# Nanobody design review: an ArsR family transcriptional regulator

The target was an ArsR family transcriptional regulator from Bacteroidota.

Target sequence: MNTSLSIKQVEKISKALGDPYRLKIMKIVSNSESCVQCCDVSAEFNLAQSTMSHHIKQLIDADLLIADKEGRNLKFVVNKEVCTAYADYINSLVL

Starting nanobody, numbered sequentially along the chain: EVQLVESGGGVVQPGGSLRLSCVASRITYRLKAMAWYRQTPGNQRDWLATISTGGNEYYADSVKGRFTVSRDNAKNTVYLQMNSLRPEDTALYYCRDLARDYWGQGTLVTVSS

Computed backbone of the complex, before any changes:
């Protein structure tokens, strides 16, 4: 095991992932070979942009997504190290 | 084109300390979520620590309690404070920009008596 999260970090990540829309957002961003823009995600869910921005903010606040702003464009990538650390924590419960 | 520049590596005795620094080659590029890795010859790069844009810190088990990642946004610099160094910490240390996947050239840390 090459990572560890505090219980507080685990709780925050778990709460952020505890929503079907946020799980789908993570999947969409993880499947992209490049950055994913907010409007690309919004089109898939037929959600108001304010609702989508709220979901994305919760993922960023939990450090699951990294936002990169290029001028007016806001793009996202998955924080792979944090996601791997969380997966390692979950696996440790059954290993 | 942006490159990251690590500094602060050197030779230190076991039990010693070093502080590594990481800056961008272009002064106008603002560092965001950043991570530290190390590599020994013939091995893959090992993740050590991550600091988010908001300053949250994440550590690999192998360095937790001994290494501290930090940032100084006024200086646009990210640091790795390395305490209680051991010979197995001898490696080439890299910083990485996680948003754009930029890497530095690495700075060598040698821990030996």
């Amino acid at each position: 095991m090459n990572t560890s999260l505090s219980i507080k970090q685990v709780e925050k990540i778990s709460k952020a992932l505890g929503d079907p829309y946020r799980l789908k957002i993570m999947k969409i961003v993880s499947n992209s070979e490049s950055c994913v823009q907010c409007c690309d995600v919004s089109a898939e869910f037929n959600l108001a942009q304010s609702t989508m921005s709220h979901h994305i903010k919760q993922l960023i606040d939990a450090d699951l997504l990294i936002a990169d702003k290029e001028g007016r464009n806001l793009k996202f990538v998955v924080n792979k190290e944090v996601c791997t650390a969380y997966a390692d924590y979950i696996n440790s419960l059954v290993l | 084109e942006v490159q990251l520049v690590e500094s602060g590596g050197g030779v230190v005795q076991p039990g010693g300390s070093l502080r590594l620094s990481c800056v961008a080659s272009r002064i106008t590029y603002r560092l965001k979520a950043m991570a530290w890795y190390r590599q020994t010859p013939g091995n893959q790069r090992d993740w050590l620590a991550t600091i988010s844009t908001g300053g949250n810190e994440y550590y690999a088990d192998s360095v937790k309690g001994r290494f501290t990642v930090s940032r100084d946004n006024a200086k646009n610099t990210v640091y790795l404070q390395m305490n209680s160094l051991r010979p197995e910490d001898t490696a080439l240390y890299y910083c990485r920009d996680l948003a754009r996947d930029y890497w530095g050239q690495g700075t060598l840390v040698t821990v030996s008596s």

All structures and binding outcomes here were estimated by computation, and none was measured.

## 1. A99W

The binder mutation A99W made the modelled interaction much weaker than in the starting design. A99, in CDR3, had rested against target D68, whereas the tryptophan variant could not be placed reliably. The bulky indole probably needed more room than this site offered.

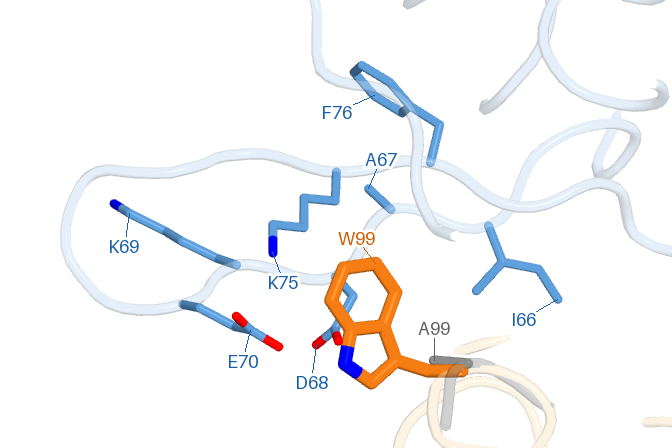
A99W laid onto the earlier pose near target I66, D68 and E70, with the old side chain gray, the new one orange and target residues blue. Here and below, any dashes link polar atoms that lie close in one sampled model; some don't hold up in repeat predictions, and the text doesn't count them.

## 2. K32G

K32G, in CDR1, underperformed the starting design in silico. Glycine removed the side chain that had formed a salt bridge with target D68, and no dependable binding pose emerged. Both the lost contact and a more flexible loop may have contributed.

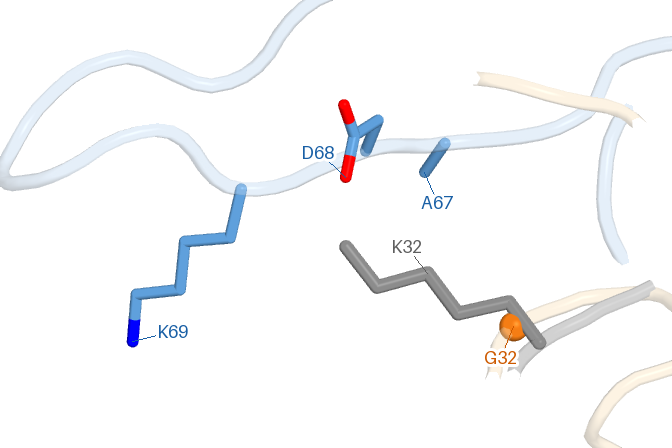
K32G beside target A67, D68 and K69.

## 3. K32L

K32L was predicted to boost binding and became the best design so far. Leucine traded the salt bridge for packing against target D68. Elsewhere, binder A99 gained contact with target I66, while binder D61 lost its packing against target T3 and binder R100 its salt bridge with target E70. Taken with the glycine result, this suggested that filling the space at position 32 mattered more than supplying a charge.

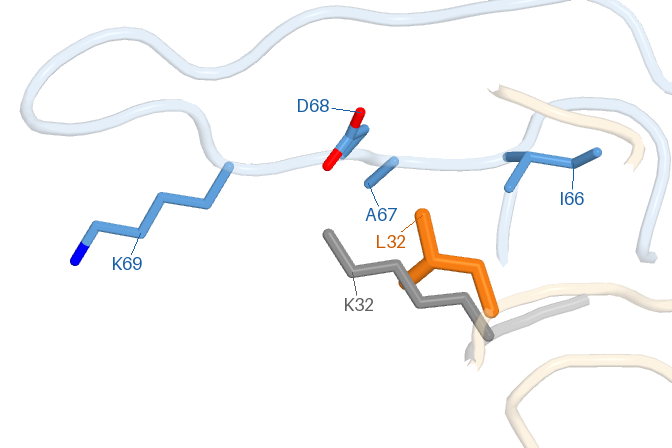
K32L beside target I66, A67, D68 and K69.

## 4. Y58T

Adding Y58T to the K32L design greatly weakened the modelled interaction. Y58, in CDR2, had nestled against target L5, Q9, D63 and V82 and hydrogen-bonded to D63. The variant had no reliable pose, probably because threonine was too short to span that patch.

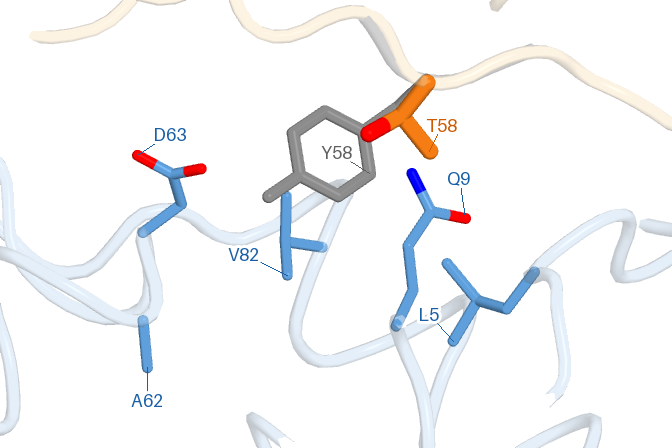
Y58T laid onto the earlier pose, with target L5, Q9, D63 and V82.

## 5. N56K

N56K, also in CDR2, was predicted to diminish binding sharply relative to the K32L design. Asparagine had made a hydrogen bond to target D63, and with lysine the binder's placement became uncertain. A positive charge might seem suited to an aspartate, but the longer side chain may have overshot a closely spaced bond.

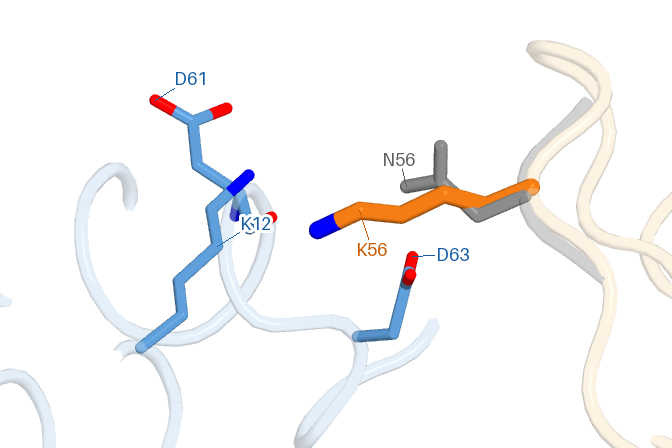
N56K laid onto the earlier pose, with target K12, D61 and D63.

## 6. N56R

In silico, N56R underperformed the K32L design by a wide margin. No credible pose showed arginine replacing the hydrogen bond to target D63. As with lysine, the likely explanation was a long, charged side chain in a site suited to a compact amide.

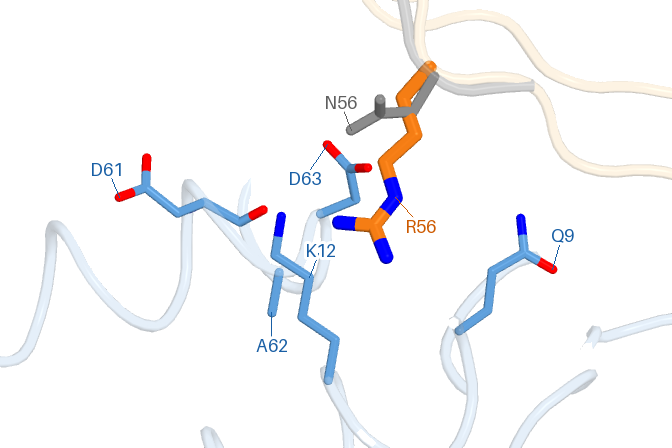
N56R laid onto the earlier pose, with target Q9, K12, D61 and D63.

## 7. L98Y

With L98Y in CDR3, the modelled interaction became much weaker than in the best design so far. Leucine had only grazed target I66, V77, N79 and E81, and tyrosine left the complex without a well-defined arrangement. Those light contacts apparently did not mean there was space for an aromatic ring.

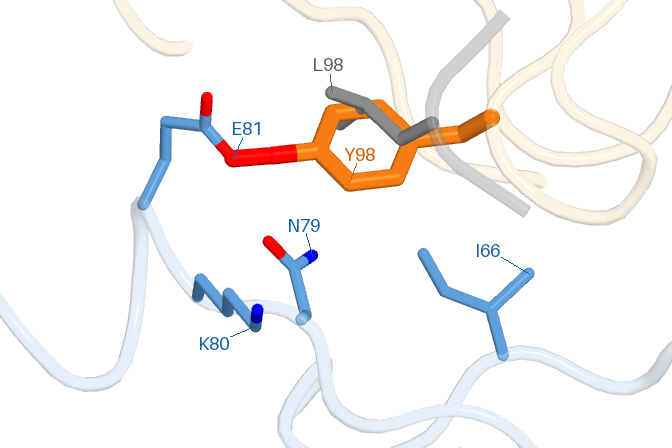
L98Y beside target I66, N79, K80 and E81.

## 8. R100S

Predicted binding fell steeply when R100S was added to the K32L design. This CDR3 arginine had formed a salt bridge with target D68, and the serine variant could not be positioned with confidence. Serine has neither the charge nor the reach of arginine, which may have mattered especially once binder K32 was gone.

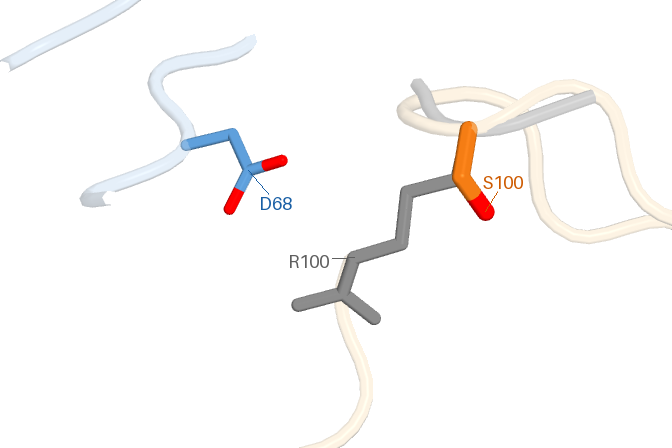
R100S laid onto the earlier pose, with target D68.

## 9. Y58G

Y58G heavily underperformed the best design so far in silico. Glycine removed both the ring that had lain against target L5, Q9, D63 and V82 and the hydroxyl that had bonded to D63. No trustworthy pose remained, consistent with the tyrosine acting as an anchor.

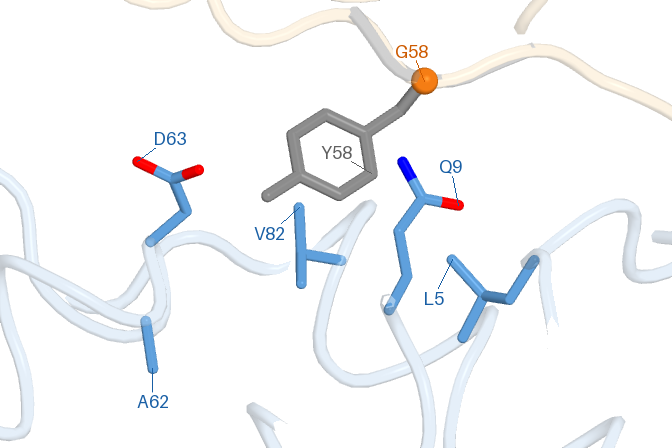
Y58G laid onto the earlier pose, with target L5, Q9, D63 and V82.

## 10. Y59L

The CDR2 mutation Y59L was predicted to diminish binding, so K32L remained the only change carried forward. Y59 had hydrogen-bonded to target S4 through its backbone, whereas leucine only brushed S4. Leucine has the same backbone groups, so the effect was presumably indirect, perhaps a small change in how that segment sat.

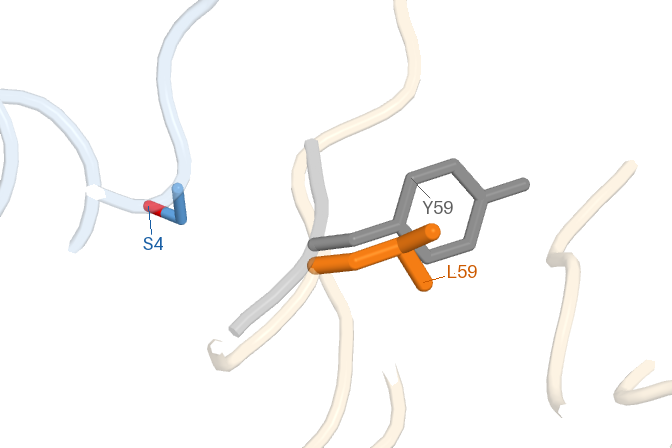
Y59L beside target S4.

## 11. L98S

L98S made the modelled interaction much stronger, and K32L with L98S became the best design so far. Serine replaced leucine's glancing contacts with a hydrogen bond to target E81. New packing also appeared between binder L32 and target I66 and between binder A35 and target E81, and binder D61 regained contact with target T3. The small hydroxyl side chain probably suited the carboxylate while letting the neighbouring surfaces settle closer.

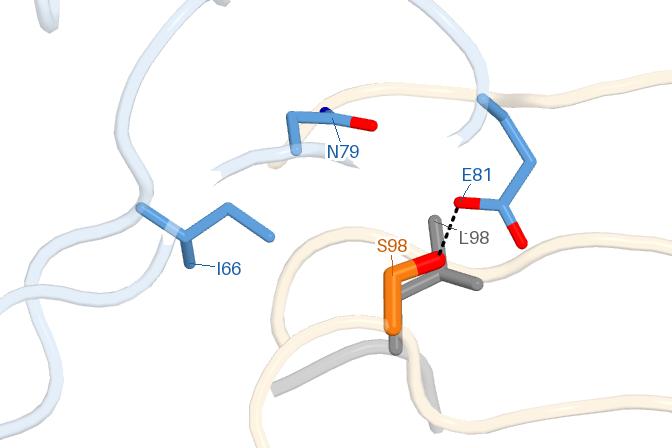
L98S beside target I66, N79 and E81.

## 12. S98I

S98I underperformed the K32L/L98S design in silico. Isoleucine lay against target I66, and binder A99 picked up contact with target V77, but target E81 lost both its hydrogen bond from the serine and its packing with binder A35. The added hydrophobic contact seemingly did not make up for the losses around E81.

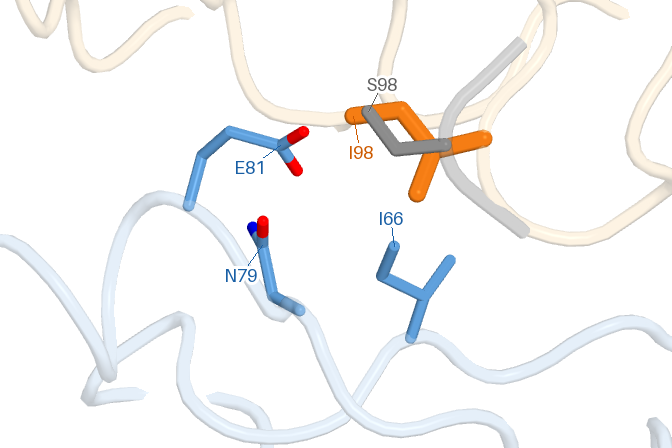
S98I beside target I66, N79 and E81.

## 13. S98K

S98K was predicted to diminish binding severely, so serine was retained. Lysine could in principle have replaced the hydrogen bond to target E81 with a salt bridge, but it yielded no convincing pose. Leucine, tyrosine, isoleucine and lysine all fared worse than serine, which suggested that this position needed small size as well as polarity.

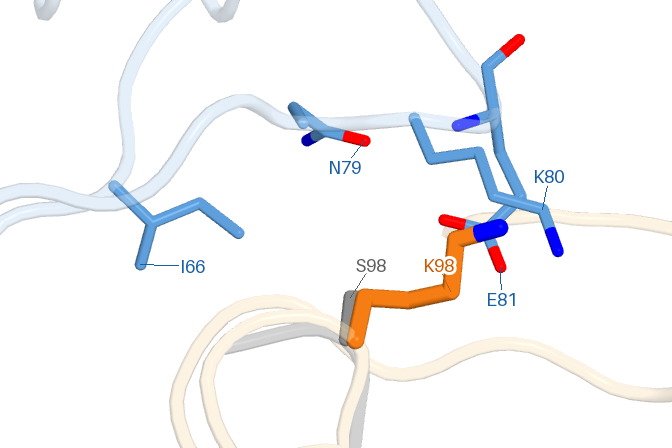
S98K laid onto the earlier pose, with target I66, N79, K80 and E81.

## 14. N56R with K32L/L98S

N56R, now added to the K32L/L98S design, again made the modelled interaction far weaker. The binder shifted on the target, and arginine found no consistent partner where asparagine had bonded to target D63. Binder D61 also lost its packing against target T3. The gain at position 98 had not made arginine acceptable here.

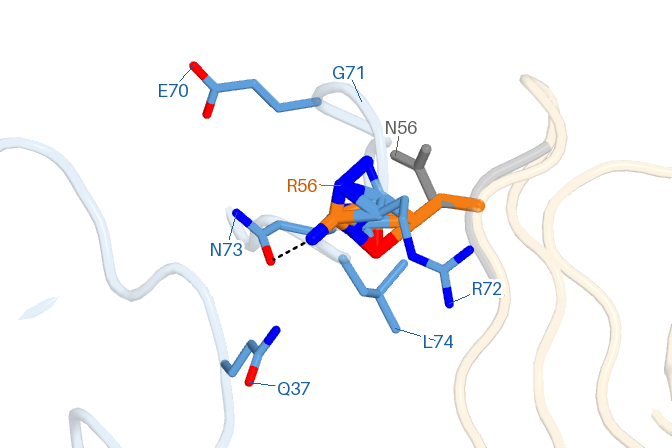
N56R with the old binder laid onto the new pose, near target Q37, E70, R72 and N73.

## 15. Y58D

Y58D fell far short of the best design so far in silico. The tyrosine's contacts with target L5, Q9, D63 and V82 gave way to an uncertain pose. As with threonine and glycine, losing the ring was the likely cause, possibly compounded by repulsion between the new aspartate and target D63.

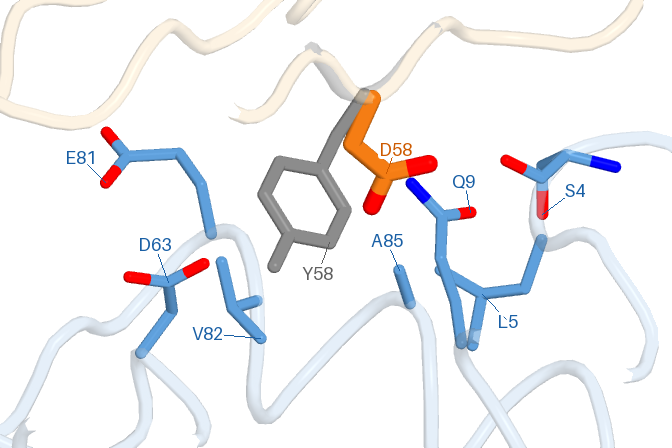
Y58D laid onto the earlier pose, with target L5, Q9, D63, E81 and V82.

## 16. Y58T with K32L/L98S

Y58T was predicted to diminish binding greatly in the K32L/L98S design as well. Without the tyrosine's broad packing and its hydrogen bond to target D63, the binder again could not be placed reliably. The improved contacts around target E81 appeared unable to compensate.

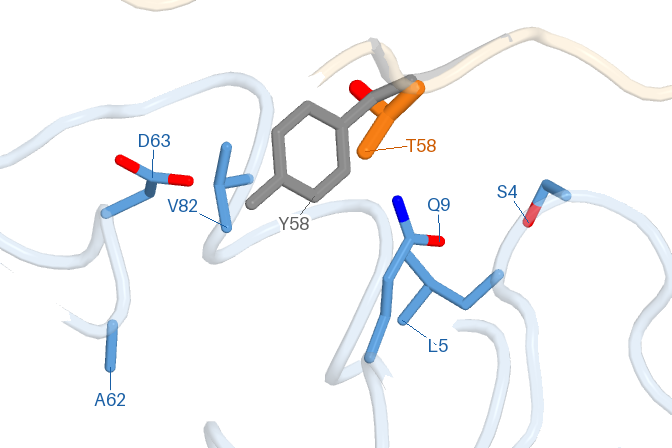
Y58T laid onto the earlier pose, with target S4, L5, Q9, D63 and V82.

## The resulting design

The best design overall was design 11, carrying K32L and L98S. It far outperformed the starting nanobody in silico, and its interface was predicted with confidence.

Final sequence: EVQLVESGGGVVQPGGSLRLSCVASRITYRLLAMAWYRQTPGNQRDWLATISTGGNEYYADSVKGRFTVSRDNAKNTVYLQMNSLRPEDTALYYCRDSARDYWGQGTLVTVSS

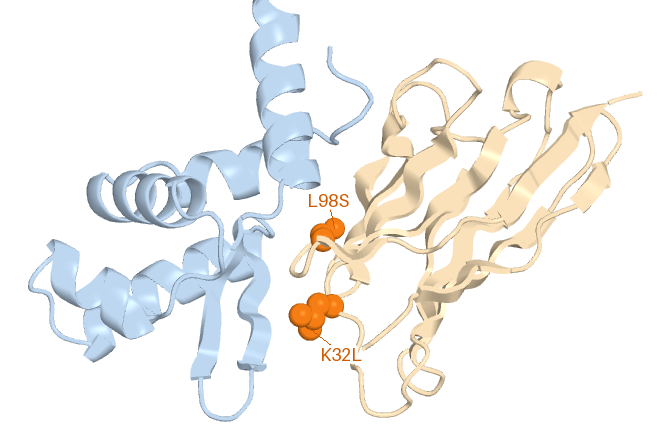
The whole final complex, with the target pale blue, the binder pale orange and the side chains changed by K32L and L98S as orange spheres.

## What the predictions favored

Around target D63, the predictions favored an aromatic anchor with compact hydrogen-bonding neighbours. Binder Y58 covered target L5, Q9 and V82 and joined binder S52 and N56 in bonding to D63. Around target E81, they favored a small polar serine at binder position 98, alongside a hydrogen bond from binder Y37 and a salt bridge from binder R96. Y37, S52 and R96 were never mutated, so their importance was inferred from contacts alone.

Near target I66 and D68, the preferred binder residues were an aliphatic leucine at 32, a small alanine at 99 and a salt-bridging arginine at 100. Tyrosine was also preferred to leucine at binder position 59.

The predictions argued against putting bulky side chains at binder positions 98 or 99, removing the ring at 58, or trimming 32 to glycine or 100 to serine. They also disfavored long basic residues at 56 and 98 despite the nearby target carboxylates, where a short hydrogen-bonding side chain appeared to fit better than an opposite charge.